# Reshaping a nanobody against a DUF6922 protein

The target, a DUF6922 domain-containing protein from Capnocytophaga: MKSAFLDKKFRDCIHPRVFWDCNFEELDIKKDKVFIIGRVLMRGTDKEIHFIEDNFSLKEIKEAVEKSTEVDDICVNYYRKLYLYESRRK

The starting binder, a 117-residue nanobody: QVQLVESGGGLVQPGGSLRLSCAASRSLLLSNIMGWYRQAPGKERESVASHSGLGETNYADSVKGRFTISRDNAKNTVYLQMNSLKPEDTAVYYCTTRIVFRPRPSWGQGTQVTVSS

The two are predicted to dock like this:
Amino acid sequence: MKSAFLDKKFRDCIHPRVFWDCNFEELDIKKDKVFIIGRVLMRGTDKEIHFIEDNFSLKEIKEAVEKSTEVDDICVNYYRKLYLYESRRK
Amino acid sequence: QVQLVESGGGLVQPGGSLRLSCAASRSLLLSNIMGWYRQAPGKERESVASHSGLGETNYADSVKGRFTISRDNAKNTVYLQMNSLKPEDTAVYYCTTRIVFRPRPSWGQGTQVTVSS
Repeated sequence: MKSAFLDKKFRDCIHPRVFWDCNFEELDIKKDKVFIIGRVLMRGTDKEIHFIEDNFSLKEIKEAVEKSTEVDDICVNYYRKLYLYESRRK
Repeated sequence: QVQLVESGGGLVQPGGSLRLSCAASRSLLLSNIMGWYRQAPGKERESVASHSGLGETNYADSVKGRFTISRDNAKNTVYLQMNSLKPEDTAVYYCTTRIVFRPRPSWGQGTQVTVSS
């Protein structure tokens, strides 16, 4: 069983079309975090990208895009830059 | 797609100041880069300023030290404070946003700034 609150938000905010090639009902927001983050950033709407940025830290997103096979270098480099910038400000 | 509405343009004397506002129709992402462009009659549209979600800013050389871009995420609004205005700053100013890793920007309809004696 998945965390009911985060899993419900994921299923409420993200349209299954983003995951056309797998069983959407079996995706787990915690176990499949890297895949979900990378896919939504590249294929989701702006609203769906909001879900990612609202529910994961910059560190989590940066680490996910670094491991993901879904994303391009522009995406990886941008979240690395954001993470470094935020780290220097604090 | 986000809609952008600019305001704050007008007529001002050289040396004067104006503050442009750009209201977004929805919450802005950290991945949104907000920007201001301008286009003078007979000229190509040029970048003036940009602001990332965490405060990284860039300016055209022609406006450095005179213009300041700022961003209020709680109000979904981006500002351009324009000081020490010159006749050469006369243009239509456009607000824009883009998710950095996506190709399509959104544009406002523009606001006219006229700097004249």

The site is mostly helical. The binder's first recognition loop, CDR1, lies against target His50 and Glu53, and CDR2 meets target Lys81, Leu82 and Tyr85. CDR3 reaches a hydrophobic patch formed by target Leu41, Ile74, Cys75 and Tyr79. Residues are numbered sequentially along each chain, without an antibody numbering scheme.

Nothing here is measured: all structures and outcomes are computed. Each design adds swaps to the best sequence so far, called the reference, and is compared with it.

## p.Ser31Val and p.Phe101Ile

Binder Ser31 hydrogen-bonds to target Glu53 and rests against Tyr78, while binder Phe101 covers the hydrophobic patch. Set against the reference, the variant is predicted to bind more weakly. No reliable complex emerges. Isoleucine may cover the patch less well than a ring, but the swaps cannot be separated.

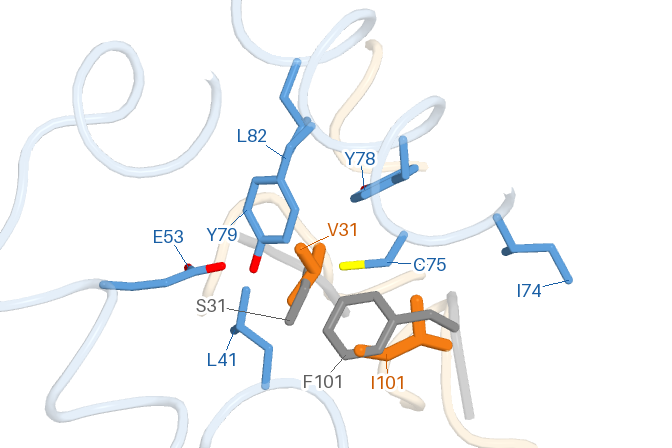
Swaps p.Phe101Ile and p.Ser31Val, with old side chains gray, new ones orange, and target residues including Leu41, Glu53 and Tyr78 blue. These views use one predicted model apiece and draw its polar contacts as dashes; some don't hold up in repeat predictions, and the text doesn't count them.

## p.Ser27Gly and p.Phe101Ile

Binder Ser27 makes a backbone hydrogen bond to target His50. Swap in glycine there, again with isoleucine for the ring at 101, and the nanobody ends up a weaker binder in the prediction. Its placement is uncertain. Glycine can still make backbone bonds, so suspicion falls on the missing ring, although a looser CDR1 could also cost.

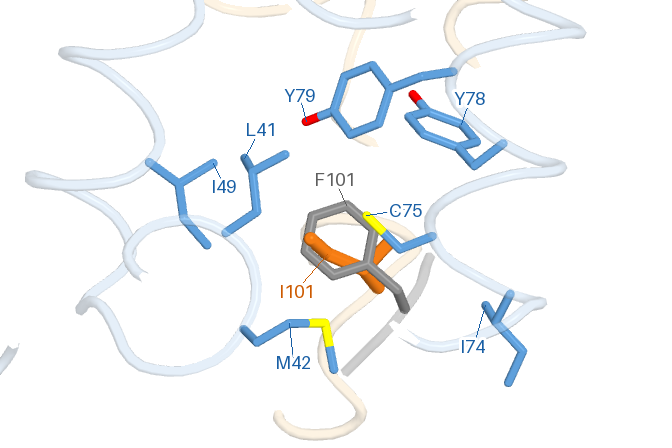
Swap p.Phe101Ile with target Leu41, Ile74, Cys75 and Tyr79.

## p.Arg26Tyr, p.Ser31Val and p.Phe101Ala

Binder Arg26 leans on target Lys47, Ser31 bonds to target Glu53, and Phe101 occupies the patch. The calculation suggests poorer binding with these swaps and yields no dependable structure. Alanine's methyl group would probably leave much of the patch bare.

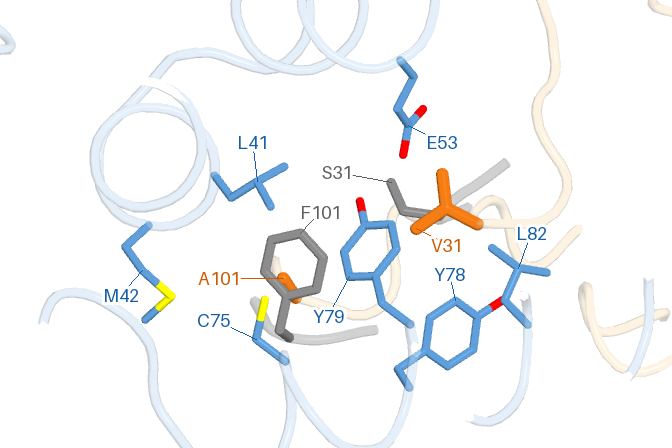
Swaps p.Ser31Val and p.Phe101Ala with target Leu41, Glu53 and Tyr79.

## p.Leu28Asn and p.Phe101Val

Binder Leu28 only grazes target His50, whereas Phe101 sits against the patch. Predicted binding with asparagine and valine in their places worsens. The new contacts are unresolved, but every design so far removes the ring at 101, hinting that smaller aliphatic groups replace it poorly.

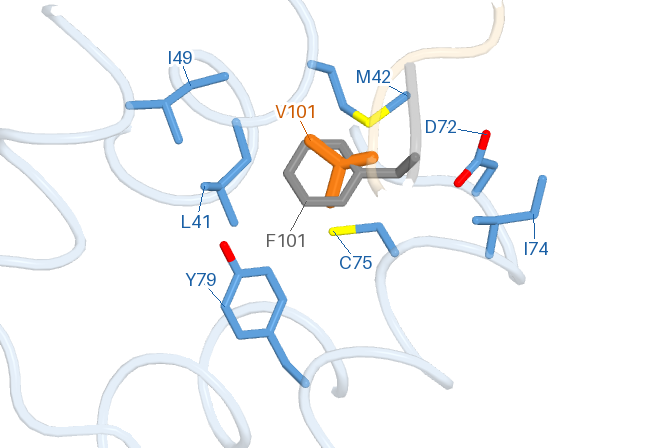
Swap p.Phe101Val with target Leu41, Ile74, Cys75 and Tyr79.

## p.Ser52Arg, p.Leu54Val and p.Gly55Leu

In CDR2, Ser52 brushes target Tyr78, Leu54 lies against target Leu82, Tyr85 and Glu86, and Gly55 has no lasting contact. If these swaps are introduced, the predicted verdict for binding is impairment. The binder finds no convincing position. Bulky replacements for serine and glycine may crowd the loop or alter its turn.

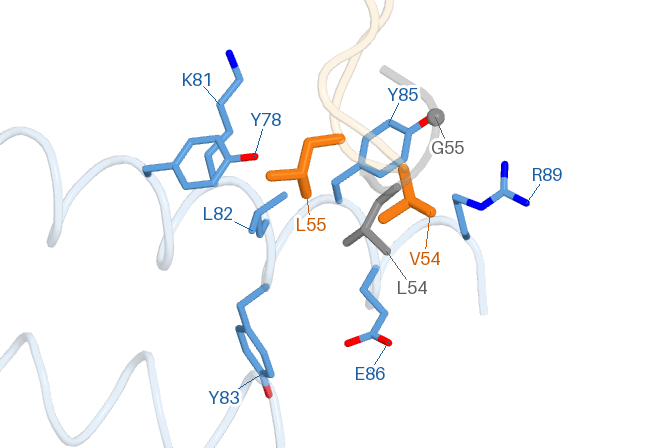
Swaps p.Leu54Val and p.Gly55Leu, laid onto the earlier design's pose, with target Lys81, Leu82 and Tyr85.

## p.Ser31Tyr and p.Val100Asn

Binder Ser31 and Val100 both touch target Tyr78, and the serine also bonds to target Glu53. With these swaps, the binder is expected to hold the target less firmly. No clear arrangement emerges. Tyrosine may be too large at 31, or asparagine too polar beside the target's ring.

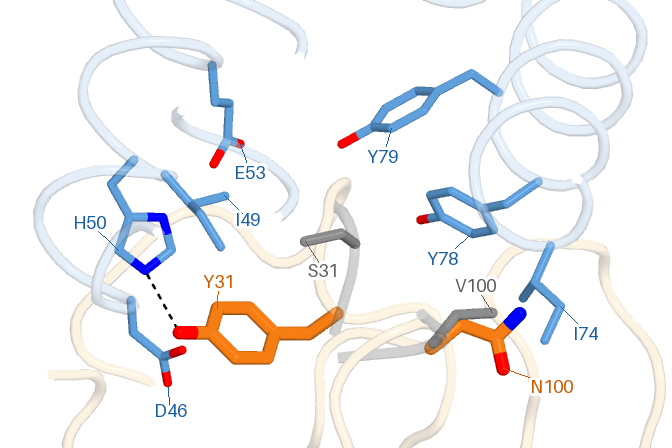
Swaps p.Ser31Tyr and p.Val100Asn with target Glu53, Ile74 and Tyr78.

## p.Leu54Val and p.Phe101Trp

Binder Leu54 meets the target helix around Leu82 and Tyr85, and Phe101 covers the patch. Compared with the reference, this variant is predicted to bind more tightly, and both swaps carry forward.

Trp101 keeps the patch contacts, adds target Met42 and hydrogen-bonds to the backbone of target Leu41. Val54 touches target Lys81, Leu82 and Tyr85. Elsewhere, binder Arg102 gains a salt bridge to target Asp46, while binder Leu30 loses its backbone bond to target Glu53. Tryptophan's broader ring and NH donor plausibly help, though valine may contribute too.

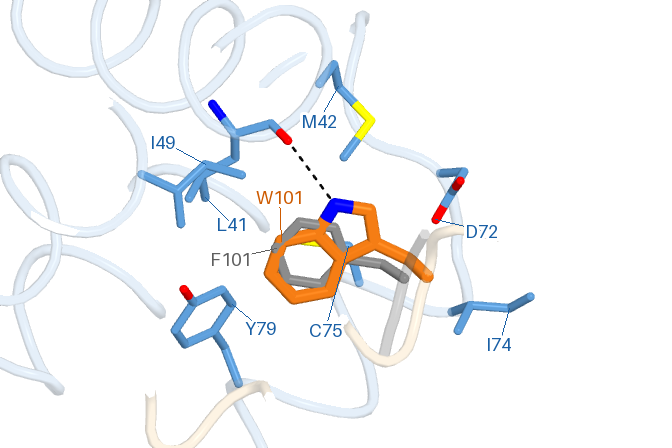
Swap p.Phe101Trp with target Leu41, Met42, Ile74 and Tyr79.

## p.Val54Phe and p.Trp101Phe

Phenylalanine now replaces both binder Val54, on the target helix, and Trp101, on the patch. Make these swaps and the modelled binder ends up weaker. Phe101 lacks the bond to target Leu41 and the contacts with target Met42 and Ile74. Both new rings reach target Tyr78, but binder Gly53 loses its backbone bond to that residue, and binder Glu56 its salt bridge to target Lys81. The added packing apparently fails to repay these losses.

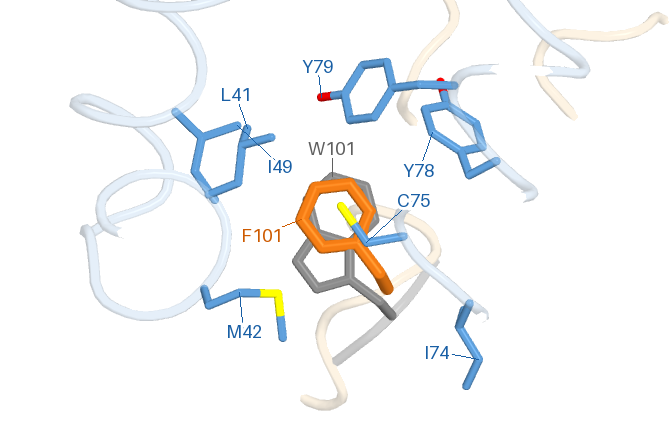
Swap p.Trp101Phe with target Leu41, Met42, Tyr78 and Tyr79.

## p.Leu29Asn and p.Ile99Ser

Binder Leu29 rests on target Ile49, His50 and Glu53, and binder Ile99 on target Asp46. The calculation suggests far poorer binding, with no trustworthy complex. Removing both hydrophobic side chains may cost packing or loop support, though either swap could dominate.

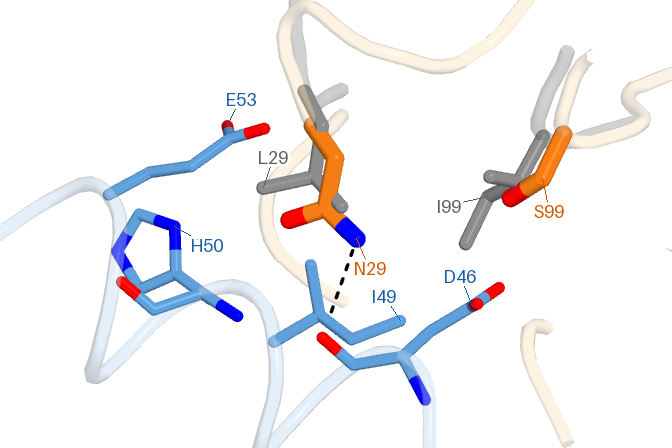
Swaps p.Leu29Asn and p.Ile99Ser with target Asp46, Ile49, His50 and Glu53.

## p.Ser27Val, p.Glu56His and p.Arg102Gln

Binder Ser27 now only skims target His50. Binder Glu56 pairs with target Lys81, and Arg102 with target Asp46 and the Gly44 backbone. Predicted binding with these swaps worsens. The geometry is unresolved, but glutamine and a mostly neutral histidine would presumably forfeit the salt bridges.

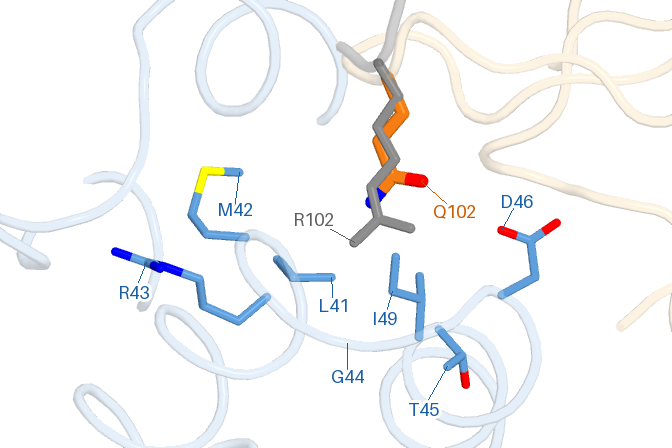
Swap p.Arg102Gln with target Leu41, Gly44 and Asp46.

## p.Ile99Val and p.Arg102Lys

Binder Ile99 and Arg102 both meet target Asp46, through packing and charge respectively. If valine and lysine are introduced, the predicted verdict is essentially no change, and the reference stays. Lys102 keeps the salt bridge and the bond to target Gly44 and adds contact with target Ile49, while Val99 only grazes target Asp46. A long, positive side chain seems sufficient at 102 in this setting.

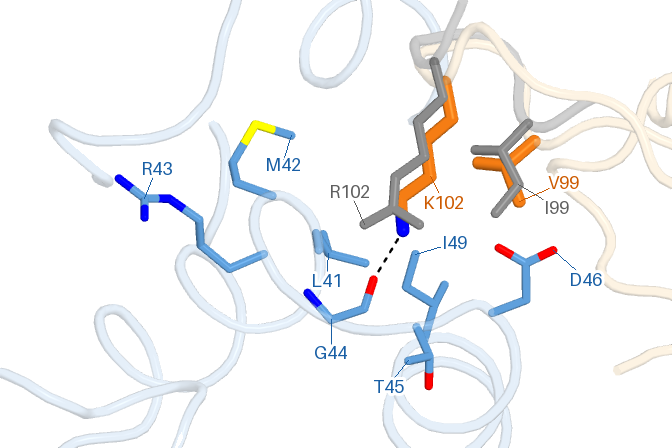
Swaps p.Arg102Lys and p.Ile99Val with target Gly44, Asp46 and Ile49.

## p.Arg26Pro and p.Val100Tyr

Binder Arg26 lightly touches target Lys47, and Val100 sits on target Tyr78. With these swaps, the binder is expected to hold the target about as firmly, so neither is kept. Pro26 has no lasting contact, and Tyr100 reaches target Ile74 as well as Tyr78. Binder Ser27 gains a hydrogen bond to target His50, and Arg102 to the target's Met42 backbone. The contacts do not explain why no benefit follows.

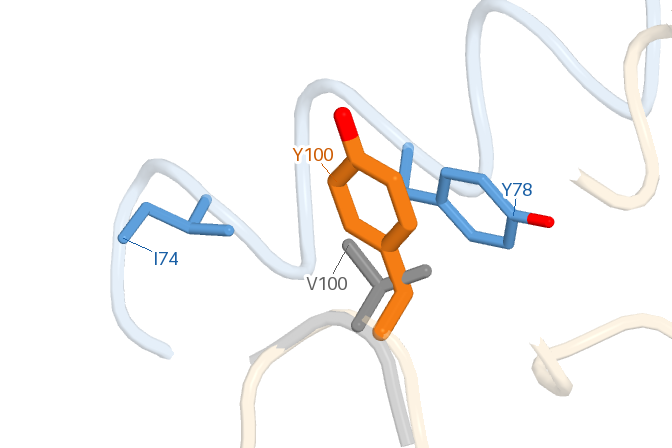
Swap p.Val100Tyr with target Ile74 and Tyr78.

## p.Trp101Phe and p.Arg102Ser

Binder Trp101 covers the patch and bonds to target Leu41, while Arg102 engages target Gly44 and Asp46. Against the reference, the variant is predicted to bind far more weakly, and it has no reliable placement. Phenylalanine lacks the ring NH, and serine lacks arginine's reach and charge, so CDR3 probably loses neighbouring anchors together.

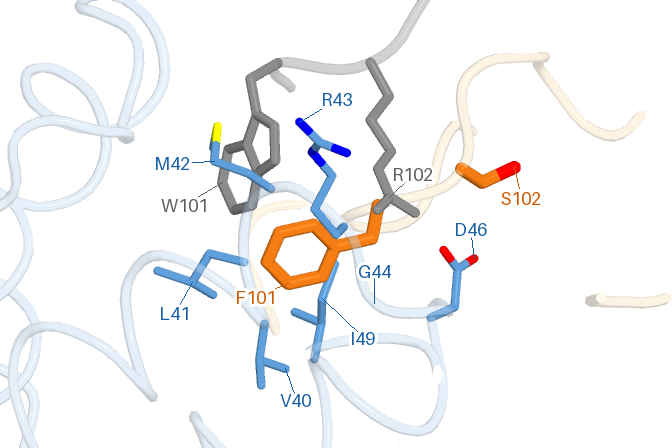
Swaps p.Trp101Phe and p.Arg102Ser, laid onto the earlier design's pose, with target Leu41, Gly44 and Asp46.

## p.Leu29Ser and p.Ser31Val

Binder Leu29 lies against target Ile49, His50 and Glu53, and Ser31 hydrogen-bonds to that glutamate. Swap in serine and valine and the nanobody ends up a stronger predicted binder, becoming the reference.

Ser29 takes over the bond to target Glu53, and Val31 nestles against target Tyr78 and Tyr79. Binder Arg102 trades its salt bridge for a bond to the target's Met42 backbone, Ile99 leaves target Asp46, and Arg26 nears the like charge of target Lys47. Since p.Ser31Val also appears in earlier losing designs, its value may depend on Ser29, or the missing ring at 101 may mask it there.

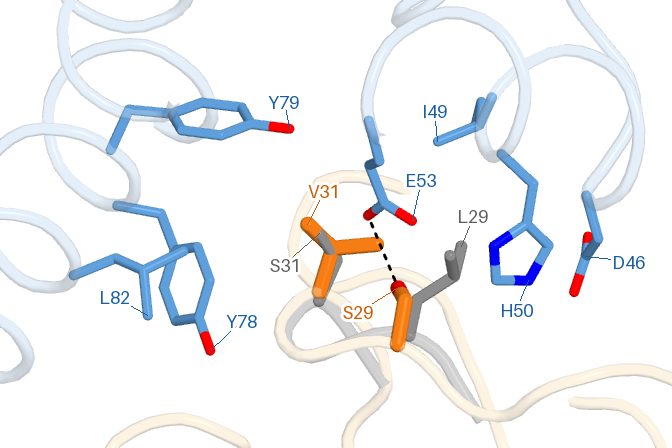
Swaps p.Ser31Val and p.Leu29Ser with target Glu53, Tyr78 and Tyr79.

## p.Glu56Ile, p.Trp101Leu and p.Arg102Tyr

Binder Glu56 pairs with target Lys81, Trp101 fills the patch, and Arg102 bonds to the backbone of target Leu41, Met42 and Gly44. The calculation suggests far poorer binding and gives no credible complex. Losing the acid, the indole ring and the positive charge together probably undermines both CDR2 and CDR3.

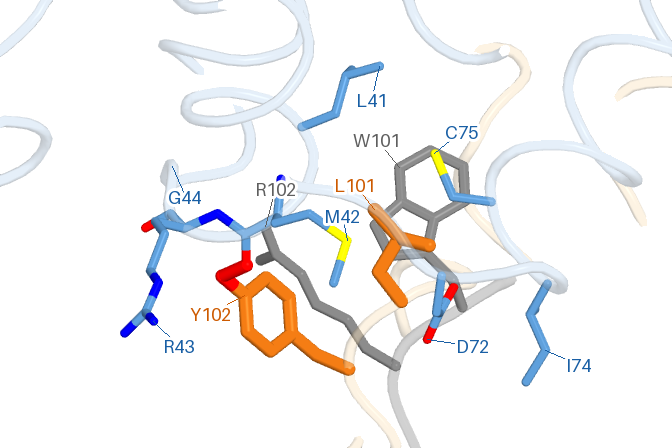
Swaps p.Trp101Leu and p.Arg102Tyr with target Leu41, Met42 and Gly44.

## p.Leu30Arg, p.Asn32Arg and p.Arg104Glu

Binder Leu30 makes a backbone bond to target Tyr78 and touches target Leu82 and Glu86. Binder Asn32 brushes target Asp46, and Arg104 has no steady partner. Predicted binding with these swaps improves, and all three enter the reference.

Arg32 forms a salt bridge with target Asp46, while Arg30 keeps the backbone bond and the contact with target Leu82. Glu104 stays out of contact, and binder Arg26 no longer crowds target Lys47. Better charge pairing is a likely reason, though no swap is tested alone.

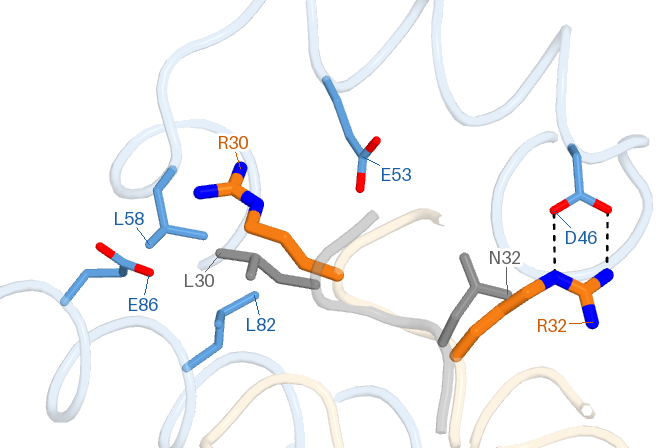
Swaps p.Leu30Arg and p.Asn32Arg with target Asp46, Leu82 and Glu86.

## p.Leu28His, p.Gly55Leu and p.Ile99Val

Binder Leu28, Gly55 and Ile99 only graze target His50, Tyr85 and Ile49, respectively. If these swaps are introduced, the predicted verdict is severe impairment. His28 and Val99 remain marginal, while Leu55 presses on target Tyr78, Lys81 and Tyr85. Binder Gly53 loses its backbone bond to target Tyr78, and Val54 its contacts with target Tyr78 and Lys81. Leucine seems to displace its neighbours, consistent with the earlier loss involving p.Gly55Leu.

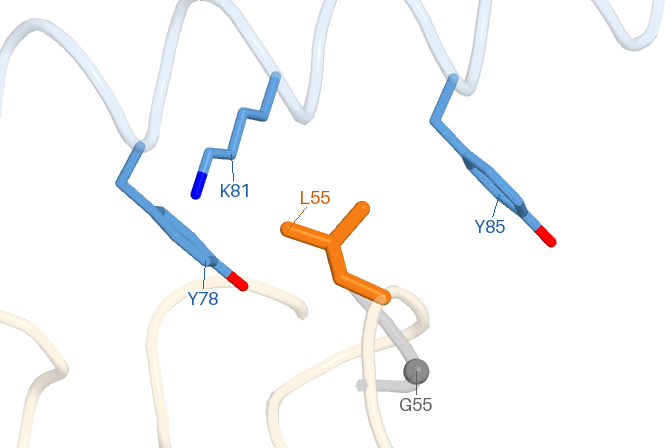
Swap p.Gly55Leu with target Tyr78, Lys81 and Tyr85.

## p.Leu28Asp and p.Ser52Gly

Binder Leu28 skims target His50, and Ser52 skims target Tyr78. With these swaps, the binder is expected to hold the target far less firmly. Gly52 has no steady contact, and Asp28 sits near the negative charge of target Glu53. Binder Ser27 and Ser29 lose their bonds to target His50 and Glu53, suggesting that repulsion unsettles CDR1.

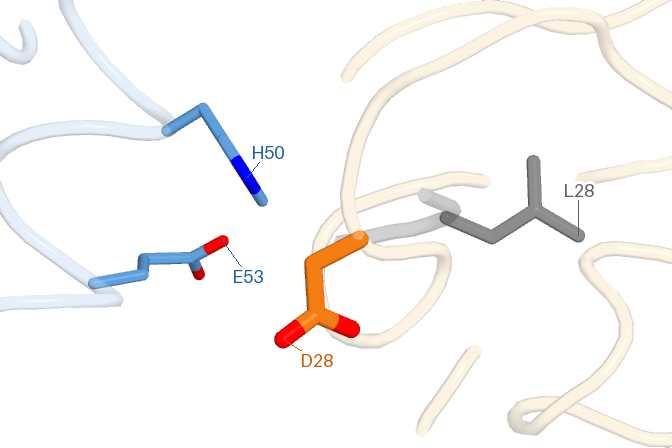
Swap p.Leu28Asp, with the old binder laid onto the new pose, beside target His50 and Glu53.

## p.Ser52Thr, p.Pro103Ser and p.Pro105Tyr

Binder Ser52 lightly touches target Tyr78, while Pro103 and Pro105 have no lasting contact. Variant and reference are predicted to bind about equally, so the reference stays. Thr52 keeps the light touch, and Ser103 and Tyr105 find no partner, which probably explains the tolerance.

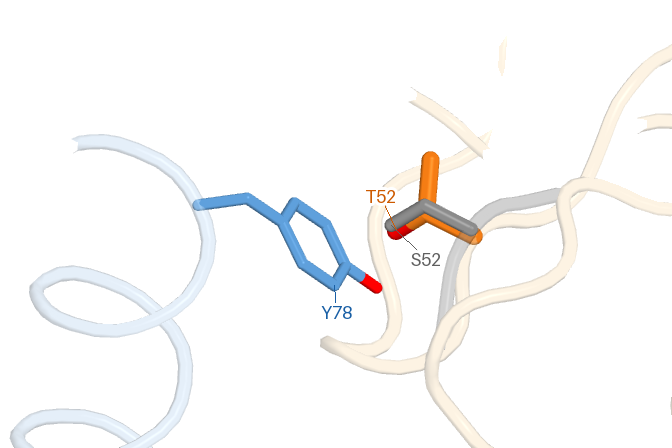
Swap p.Ser52Thr with target Tyr78.

## The resulting nanobody

The best design overall: QVQLVESGGGLVQPGGSLRLSCAASRSLSRVRIMGWYRQAPGKERESVASHSGVGETNYADSVKGRFTISRDNAKNTVYLQMNSLKPEDTAVYYCTTRIVWRPEPSWGQGTQVTVSS

It carries p.Leu29Ser, p.Leu30Arg, p.Ser31Val, p.Asn32Arg, p.Leu54Val, p.Phe101Trp and p.Arg104Glu. Its predicted binding is far better than that of the start, with moderate confidence in the modelled interface.

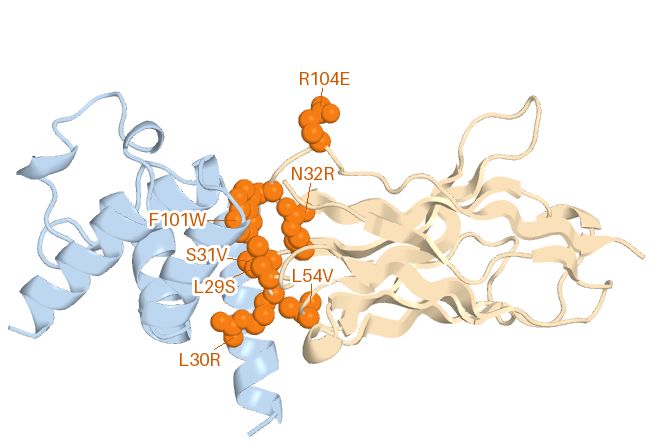
The final complex, with the target pale blue, the binder pale orange and side chains that differ from the start as orange spheres.

## What the target wants

Because swaps always come in groups, these preferences are inferences. In CDR3, the predictions favor tryptophan at 101, covering the hydrophobic patch while bonding to target Leu41. Beside it they favor arginine or lysine at 102, reaching the target backbone around Gly44.

In CDR1, they favor a small hydrogen-bond donor at 29 for target Glu53, a compact hydrophobic group at 31 for target Tyr78 and Tyr79, and a positive charge at 32 for target Asp46. In CDR2, they favor valine at 54, glycine at 55 and an acid at 56 for target Lys81. Backbone bonds from binder 27 to target His50, and from binder 30 and 53 to target Tyr78, complete the interface.

The changes to avoid, by these predictions, are aliphatic residues at binder position 101, uncharged ones at 102, an acid at 28, and bulk in the CDR2 turn that gains contacts at its neighbours' expense.